Designing a Minibinder for a Phage Head-Tail Connector Protein

A surface built largely from small side chains poses a chemical problem: it offers a binder few groups to grip. The target here, a phage gp6-like head-tail connector protein from Brevundimonas (possibly one domain of it), presents a helical face rich in alanine and glycine. Nearby lie a strand with accessible backbone groups, a loop carrying a glutamate, and a tryptophan. All structures and binding effects described here are computed, and none has been tested by experiment.

Target sequence: MAVLVVTAPEPLVTLEEAKAHLRVLDTAEDGLITGYIAAASASIDGPWGWLGQCIGLQIVEVRSNTFSGIGRLPIGPLISAASLKYVDAVGAEMTLPEGEYILSEEGLSLPSSAAWPRLRGDANGVRLQYRAGFPEVPAPIKQAVLLMVGQWFRTRADAAPGANPATMPNGARALLSPYWLRRV

Starting binder, 70 residues: MSEREDQRLVARLYVLMGRYPGASPEEKERLKRALRRLLRRIDPRNARDALVYMKQRYGIPIDYELAERD

Predicted structure:
């Protein structure tokens, strides 16, 4: 089940937090530092991040051919549903109101005595958007981002390498490992 | 192999995006050109989320042609 970002999260640390960590007092390198923050944050956050979960508050979309095809959500932590849309039997795009379905980490379900609307059966004709992430970015994750930014800043590289597990500081990987969600 | 190359190029997109909001008008034009060059080298499916970040978090206009390559 593919996952798409619909509303992007904020970067995981602020420029001010990074500058405090780096002990930088002036503004001459603010653009360089914000670039490193952006790359470090995006490398671990959301569907493209290696942790396998949403960290910053964001909205993601999952798609399926059927309502029952939306099972265990591929990325969390789930906060709330944002919308559930579908193509009905005559081909019109419809929105199922929030009171007419239940969303949990295990996917969609119906309140008692309800039935799913009839579908035309298009590929990806059911689309769920949901809010995911942590209300506040956990302190260990912020520290890991700061360590990655710090490593790049000390090397003063014109282009940062990818921030993946093989290239990040060992301290950063250790801080992030409890948040890495394995598939079961 | 091409997927790993895309991961590296996408990381570069994010570095350039982060520099954009505070850049001078002249730097913003250079950054947009660099972003367009990188995007042409990346499978559009692998750049899709980055385009959302560009628009929503960094104020970078998404070219119509780039948005339609999916």
């Amino acid at each position: 089940m593919a996952v798409l970002v619909v509303t992007a999260p904020e970067p995981l640390v602020t420029l001010e937090e990074a500058k405090a960590h780096l002990r930088v007092l002036d503004t001459a390198e603010d653009g360089l530092i914000t670039g490193y923050i952006a790359a470090a944050s995006a490398s671990i956050d959301g569907p493209w991040g290696w942790l396998g979960q949403c960290i910053g508050l964001q909205i993601v979309e999952v798609r399926s051919n059927t309502f029952s095809g939306i099972g265990r959500l591929p990325i969390g932590p789930l906060i709330s549903a944002a919308s559930l849309k579908y193509v009905d039997a005559v081909g019109a795009e419809m929105t199922l109101p929030e009171g007419e379905y239940i969303l949990s980490e295990e996917g969609l379900s119906l309140p008692s005595s309800a039935a799913w609307p009839r579908l035309r059966g298009d590929a990806n004709g059911v689309r769920l958007q949901y809010r995911a992430g942590f209300p506040e970015v956990p302190a260990p994750i912020k520290q890991a981002v700061l360590l990655m930014v710090g490593q790049w800043f000390r090397t003063r590289a014109d282009a940062a390498p990818g921030a993946n597990p093989a290239t990040m500081p060992n301290g950063a990987r250790a801080l992030l490992s409890p948040y890495w969600l394995r598939r079961v | 192999m091409s997927e790993r190359e895309d991961q590296r190029l996408v990381a570069r997109l994010y570095v350039l995006m982060g520099r954009y909001p505070g850049a001078s008008p002249e730097e913003k034009e250079r950054l947009k050109r660099a972003l367009r060059r990188l995007l042409r080298r990346i499978d559009p499916r692998n750049a899709r989320d980055a385009l959302v970040y560009m628009k929503q978090r960094y104020g970078i206009p998404i070219d119509y042609e780039l948005a339609e390559r999916d």

At the outset, the binder's first helix lies against the target's helical face, while its third helix meets the strand and loop from Leu4 to Glu10, as well as Trp48. Each step mutates the template, meaning the best design so far, and is judged against it. Mutated residues always belong to the binder.

Step 1. The mutations are Tyr14Phe, Val15Phe and Asp43Ser. In helix 1, Tyr14 covers the target's Ala38, Ala39 and Ala42, and Val15 rests on its Gly35; Asp43, in a loop, has no lasting contact. The variant is predicted to bind more tightly and becomes the template. The binder shifts, with Phe14 meeting the target's Ala38, Ala42 and Trp48, and Phe15 spanning its Leu32, Gly35 and Tyr36. Ser43 stays clear. A ring plausibly fills the space over glycine better than valine does, although no mutation is tested alone.

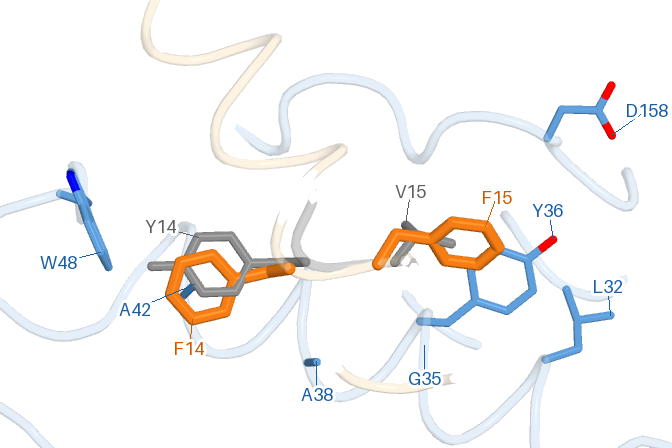
Val15Phe and Tyr14Phe near target Leu32, Gly35, Tyr36, Ala38, Ala42 and Trp48, with old side chains gray, new ones orange and target residues blue. Throughout, dashed lines are the polar contacts of just the one model drawn; a bond that most other predictions lack is treated as absent in the text.

Step 2. Gly18Met, Tyr58Trp and Asp70Tyr each enlarge a side chain. Gly18, in helix 1, skims the target's Gly31, Thr34, Gly35 and Ala38; Tyr58, in helix 3, rests on its Ala38; terminal Asp70 grazes its Asn124. Predicted affinity is much lower, and no reliable binding arrangement emerges. Added bulk at position 18 or 58 may hold the helices apart.

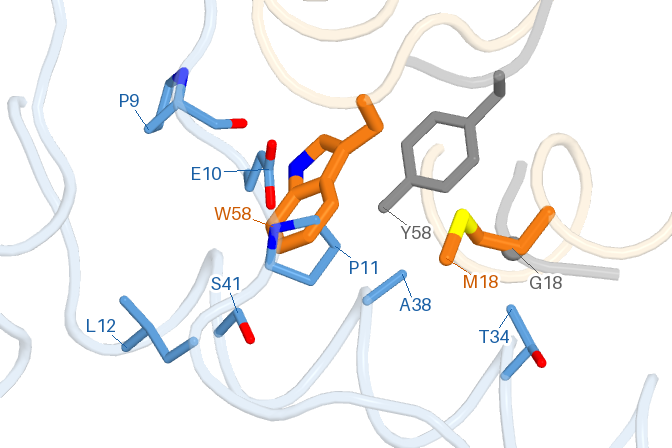
Gly18Met and Tyr58Trp overlaid near target Pro9, Pro11, Thr34 and Ala38.

Step 3. This step combines Val10Phe, Arg12His and Arg57Gln. In helix 1, Val10 contacts the target's Trp48 and Arg12 brushes its Asp158. Arg57, in helix 3, lies along the target's Ala8 to Glu10, hydrogen-bonding to the Ala8 and Pro9 backbone and forming a salt bridge with Glu10. The variant scores far below the template. In a shifted complex, His12 reaches the target's Pro165, but Phe10 only grazes its Trp48, and Gln57 its Val5 and Ala8. Shorter, neutral glutamine cannot reproduce arginine's interactions, a likely part of the cost.

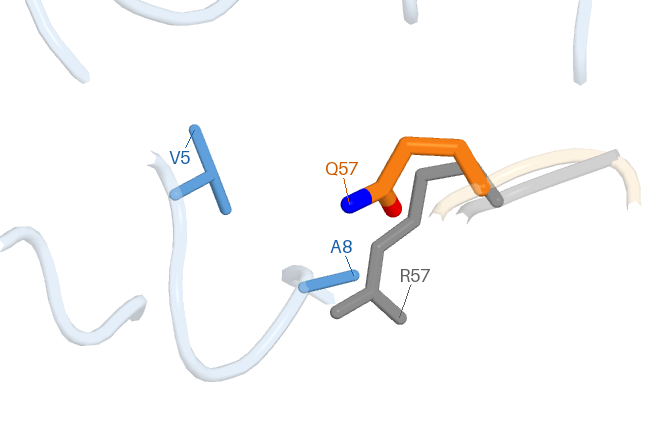
Arg57Gln in an overlay with target Val5 and Ala8.

Step 4. Arg45Phe and Ala50Leu alter helix 3. Arg45 hydrogen-bonds to the backbone of the target's Val3 and leans on its Leu4, while Ala50 lies at the edge of its Trp48. The pair is predicted to be strongly deleterious, and the binder cannot be placed with confidence. Phenylalanine has no side-chain hydrogen-bond donor, and leucine may crowd the tryptophan.

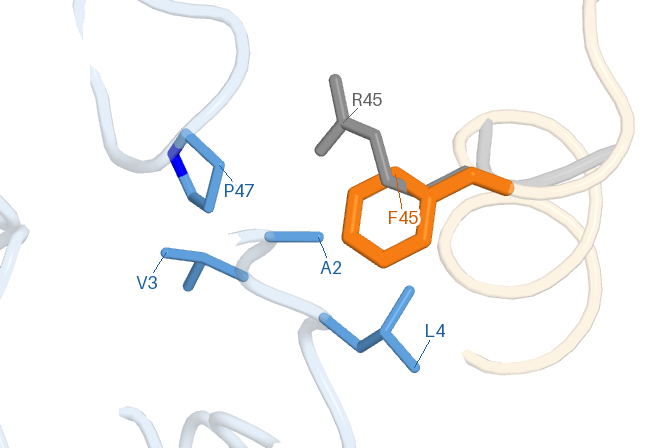
Arg45Phe overlaid near target Val3, Leu4 and Pro47.

Step 5. Gly18Tyr, Tyr53Val and Arg57Tyr come together. Gly18 skims the target helix, Arg57 holds the Glu10 loop, and Tyr53, in helix 3, covers the target's Val5, Ala8, Pro9 and Trp48. The variant is predicted to bind far more weakly. It docks differently, with Tyr18 on the target's Ser43 and Trp48, Val53 on its Leu32, Gly35 and Tyr36, and Tyr57 on its Ala39, Trp152 and Pro165. These contacts apparently do not make up for the original grip on the strand and loop.

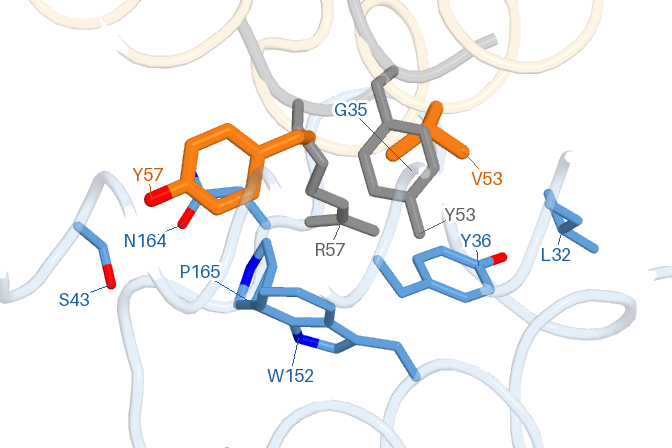
Arg57Tyr and Tyr53Val in an overlay with target Leu32, Gly35, Tyr36, Trp152 and Pro165.

Step 6. Arg48Gly, Val52Thr and Tyr53Ala all fall in helix 3. Arg48 brushes the target's Leu4, Val52 grazes its Val5, Val6 and Ala8, and Tyr53 spans its strand and loop. The design scores far below the template, with no dependable model of the complex. Removing the ring probably leaves a nonpolar patch uncovered, and glycine may also loosen the helix.

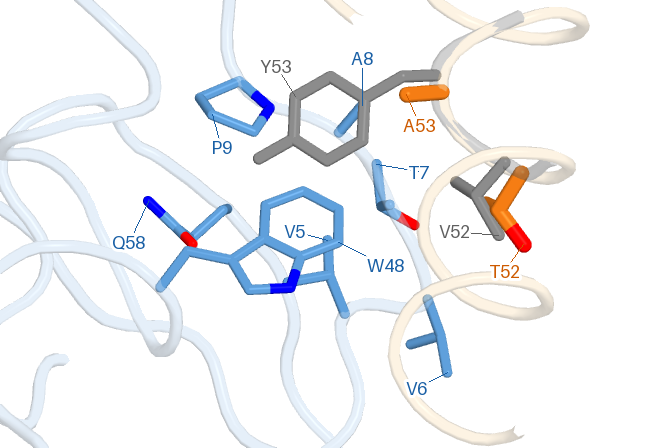
Tyr53Ala and Val52Thr overlaid near target Val5, Val6, Ala8, Pro9 and Trp48.

Step 7. The mutations are Phe14Tyr, Arg45Lys and Tyr53Arg. Phe14 contacts the target's Ala38, Ala42 and Trp48, Arg45 its Val3 and Leu4, and Tyr53 the patch around its Pro9. Predicted affinity is sharply lower, and the binder's placement is uncertain. The most drastic change, a charge replacing the ring at position 53, is a reasonable suspect.

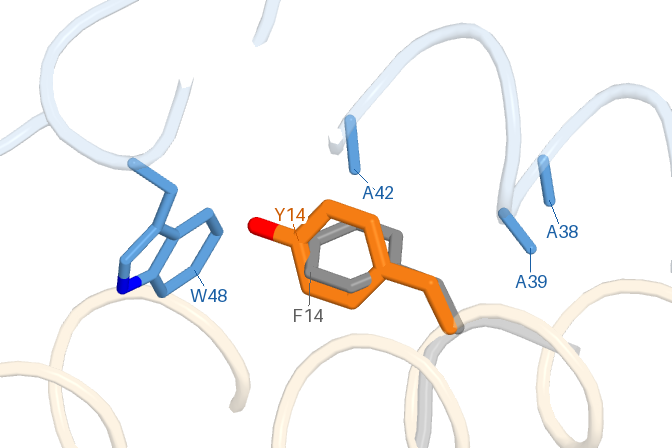
Phe14Tyr overlaid near target Ala38, Ala39, Ala42 and Trp48.

Step 8. Arg45Ala, Arg48Ala and Tyr58Phe trim helix 3. The arginines lie by the target's Leu4, with Arg45 also bonded to its Val3 backbone, and Tyr58 rests on its Ala38. The combination is predicted to be strongly deleterious and yields no convincing complex. Shortening both arginines may release this end of the strand; the lost hydroxyl's role cannot be separated.

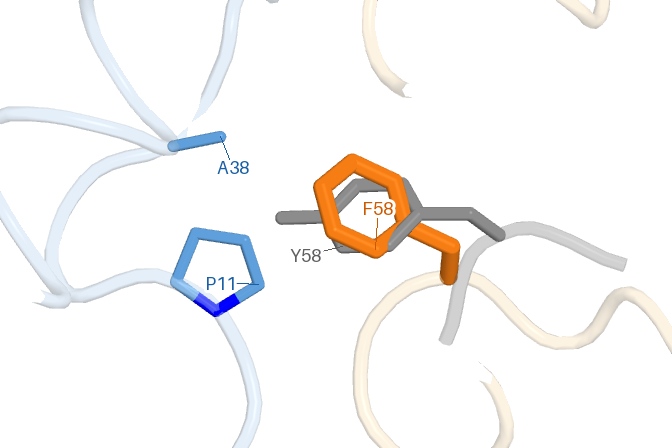
Tyr58Phe overlaid near target Pro11 and Ala38.

Step 9. Phe14Tyr is joined by Arg19Ala and Asn46Gln. Phe14 bridges the target helix and Trp48, and Arg19, also in helix 1, skims the target's Gly31, Leu32 and Gly35. Asn46, in helix 3, touches and hydrogen-bonds to the target's Trp48. The variant scores far below the template. The binder settles differently, putting Tyr14 on the target's Ala42 and Ser43 and Ala19 on its Trp152 and Pro165. Gln46 still touches the tryptophan but loses the hydrogen bond. These contacts do not identify a cause.

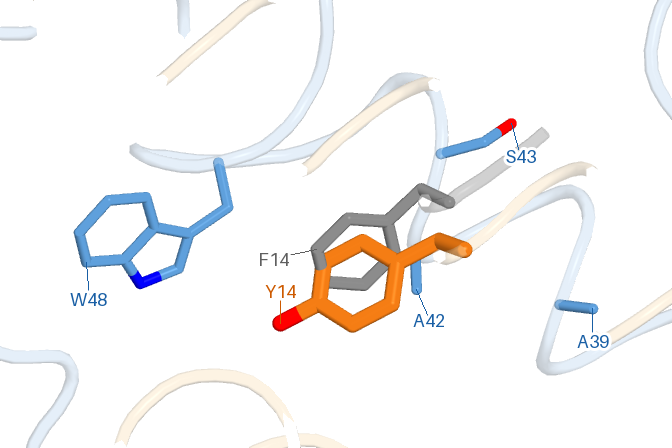
Phe14Tyr in an overlay with target Ala39, Ala42, Ser43 and Trp48.

Step 10. Asp49Met, Tyr53Met and Arg57Ile make one face of helix 3 aliphatic. Asp49 contacts the target's Leu4, Val5 and Trp48 and hydrogen-bonds to its Val5 backbone; Tyr53 and Arg57 continue along the Pro9 loop. Much weaker binding is predicted, without a trustworthy docked structure. Hydrophobicity alone probably cannot replace a flat ring and a charged hydrogen-bond donor.

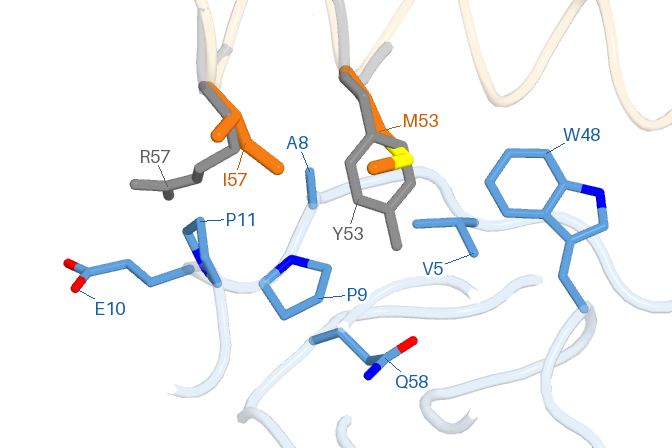
Arg57Ile and Tyr53Met overlaid near target Val5, Ala8, Pro9, Glu10 and Trp48.

Step 11. This step makes Ala11Tyr, Ala50Gln and Arg57Trp. Ala11, in helix 1, lightly touches the target's Ala39 and Ala160, Ala50 borders its Trp48, and Arg57 pairs with its Glu10. Predicted affinity is far lower. In a different docking arrangement, Tyr11 nestles between the target's Met148 to Trp152 and Ala166 to Met168 segments, hydrogen-bonding to Gln151 and Trp152. Trp57 meets the target's Val5, Ala8 and Trp48, which Gln50 still grazes. One well-surrounded tyrosine apparently cannot offset the lost salt bridge and original fit.

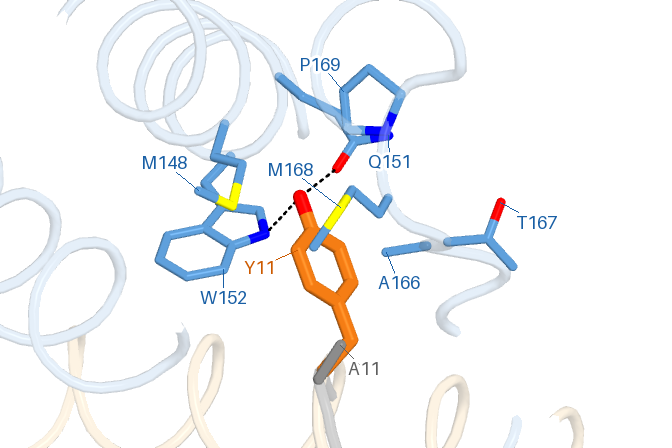
Ala11Tyr in an overlay with target Met148, Gln151, Trp152 and Ala166 to Met168.

Step 12. Ala11Val, Asp49Leu and Val52Trp add nonpolar bulk. Ala11 sits near the target's Ala39, Asp49 bonds to its Val5 backbone, and Val52 skims its strand. The variant is predicted to bind much more weakly. Val11 contacts the target's Ala39 and Ser43, and Leu49 its Val5 and Trp48, but Trp52 only brushes its Val6 and Ala8. The binder's unmutated Gln56 loses its hydrogen bonds to the target's Val6 and Ala8 backbone, and Tyr53 leaves Val5, suggesting that the bulk pries helix 3 away.

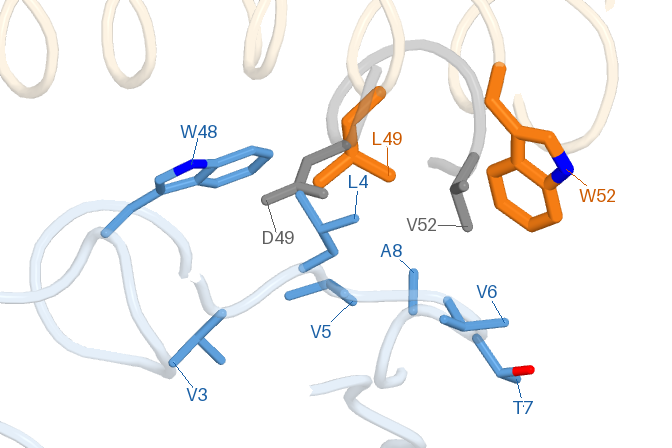
Asp49Leu and Val52Trp beside target Val3 to Ala8 and Trp48.

Step 13. Phe14Tyr is combined with Gly18Arg and Gln56Thr. Phe14 and Gly18 face the target helix around Ala38, while Gln56, in helix 3, bonds to the backbone of the target's Val6 and Ala8. The design scores far below the template, and its binding arrangement is unresolved. Threonine is probably too short for those bonds, and arginine may not fit where glycine sat.

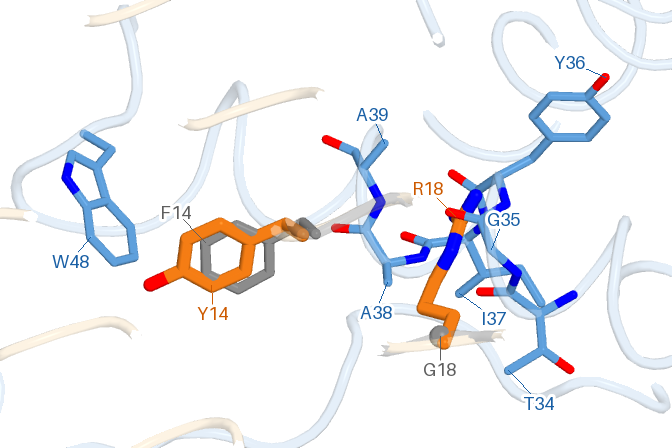
Gly18Arg and Phe14Tyr overlaid near target Thr34 to Ala39 and Trp48.

Step 14. The mutations are Asn46His and Glu65Lys. Asn46 touches and hydrogen-bonds to the target's Trp48, whereas Glu65, in a loop, makes no persistent contact. The pair is predicted to be beneficial and enters the template. His46 lies against the tryptophan without the hydrogen bond, and Lys65 stays clear. The binder's Arg45 moves from the target's Leu4 onto Trp48 and Asp49 hydrogen-bonds to that ring, while Val10 and Phe14 leave it. Ring-to-ring contact may explain the gain, though the charge reversal could contribute.

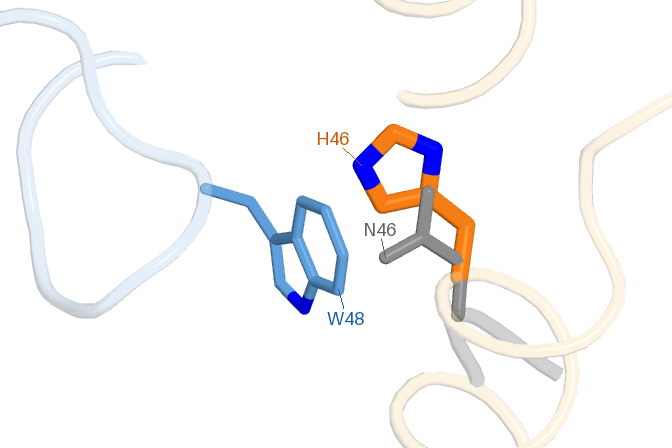
Asn46His beside target Trp48.

Step 15. Arg19Gln, Arg48Gly and Arg57Lys replace three arginines. Arg19 skims the target helix, Arg48 leans on the target's Leu4, and Arg57 holds its Ala8 to Glu10 loop. Predicted affinity is much lower, and no reliable complex is found. Lysine keeps the charge but lacks the broad guanidinium group that can engage backbone and carboxylate together. Glycine at position 48 is another possible cause.

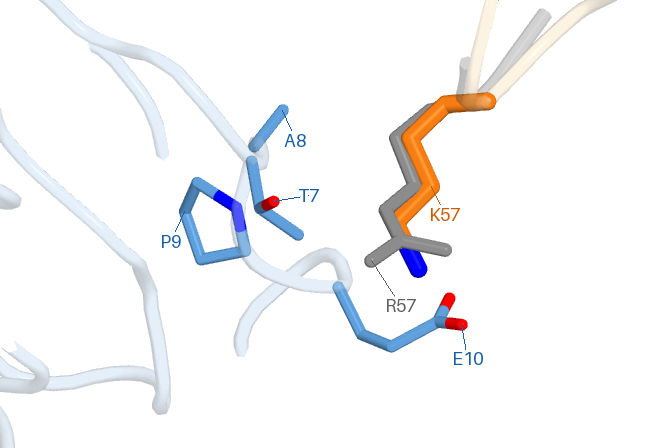
Arg57Lys overlaid near target Thr7, Ala8, Pro9 and Glu10.

Step 16. This step introduces Phe15Tyr, Val52Thr and Arg57Met. Phe15 contacts the target's Leu32, Gly35, Tyr36 and Ala159, Val52 skims its strand, and Arg57 pairs with its Glu10. The variant scores below the template. The docking changes, with Tyr15 on the target's Tyr36, Trp152 and Pro165, and Thr52 out of contact. Met57 touches the target's Val5, Ala8 and Pro9, so it may mimic arginine's nonpolar stem while lacking the polar tip.

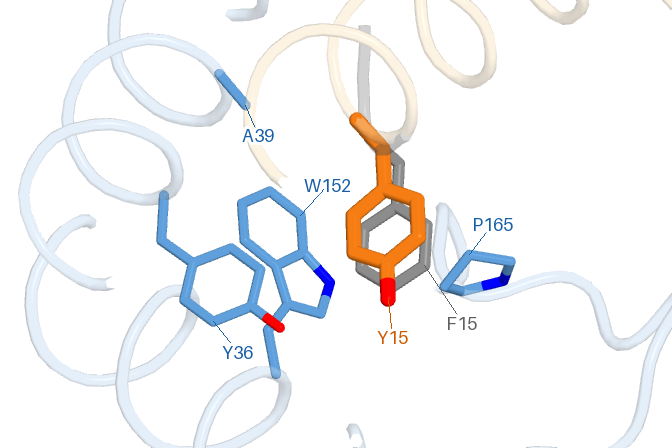
Phe15Tyr in an overlay with target Tyr36, Ala39, Trp152 and Pro165.

Step 17. Phe14Arg and Arg57Tyr exchange aromatic and charged character. Phe14 covers the target's Ala38 and Ala42, and Arg57 bonds to its Glu10 loop. The exchange is predicted to be strongly deleterious, leaving the binder's position in doubt. It probably mismatches both sites, setting a charge against methyl groups and depriving the glutamate of its partner.

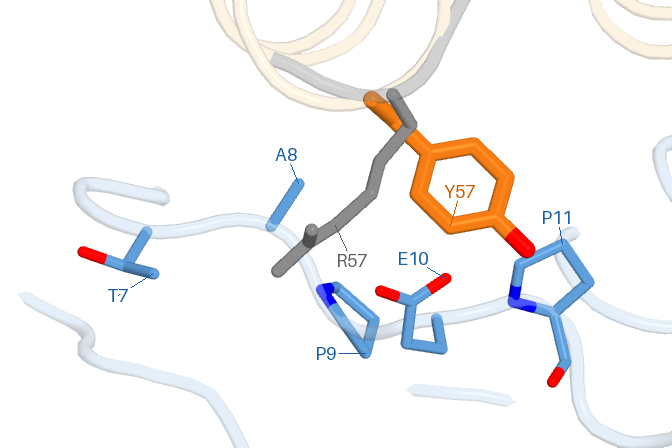
Arg57Tyr overlaid near target Thr7 to Pro11.

Step 18. The mutations are Phe14Tyr, Leu35Met and Asp49Thr. Phe14 rests on the target's Ala38 and Ala42, and Leu35, in helix 2, has no lasting target contact. Asp49 touches and hydrogen-bonds to both the target's Val5 backbone and its Trp48. The variant is predicted to bind more tightly and becomes the template. Tyr14 keeps the alanine contacts, Met35 stays away, and Thr49 simply rests on the target's Val5. The contacts do not explain the gain, though a small neutral residue may be easier to bury than aspartate. Tyrosine is evidently tolerated at position 14 here, which casts suspicion on its companions in steps 7, 9 and 13.

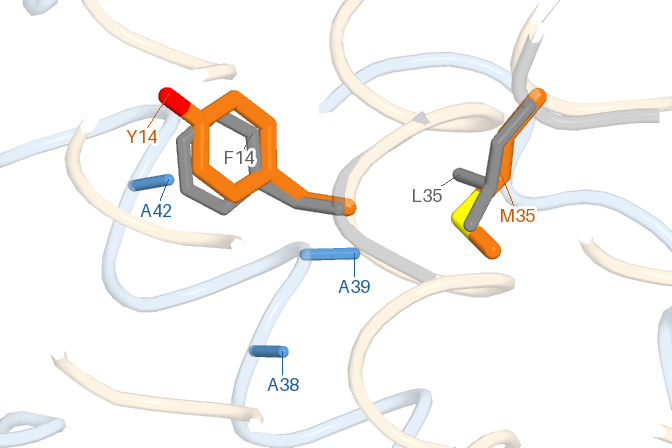
Phe14Tyr and Leu35Met, with target Ala38, Ala39 and Ala42.

This last template is the best design overall, scoring far above the start with a confidently modeled interface. It carries Val15Phe, Leu35Met, Asp43Ser, Asn46His, Asp49Thr and Glu65Lys, with position 14 back to tyrosine.

Final sequence: MSEREDQRLVARLYFLMGRYPGASPEEKERLKRAMRRLLRRISPRHARTALVYMKQRYGIPIDYKLAERD

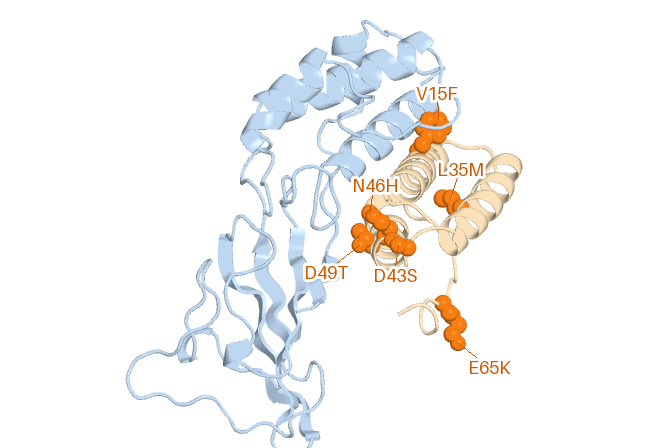
The final complex, with the target pale blue, the binder pale orange and side chains that differ from the start as orange spheres.

Because the mutations come in groups, what this target wants must be inferred. Over its helix, the predictions favor aromatic rings: tyrosine or phenylalanine at binder position 14 on Ala38 and Ala42, phenylalanine at 15 over Gly35, and tyrosine at 58 beside Ala38. Against the target's Trp48, they favor the binder's His46 and Arg45. Along the target's strand and loop, they favor binder Arg48 on Leu4, compact Thr49 on Val5, the Tyr53 ring on Ala8 and Pro9, Gln56 reaching the backbone, and Arg57 engaging both backbone and Glu10.

The predictions disfavor replacing the binder's Tyr53 or Arg57, since every variant doing so scores below its template, even with lysine at 57. They also argue against shortening Gln56, putting a charge at 14 or glycine at 48, and adding bulk at 11, 18, 49, 50 or 52, where the binder appears to need a close approach to the target.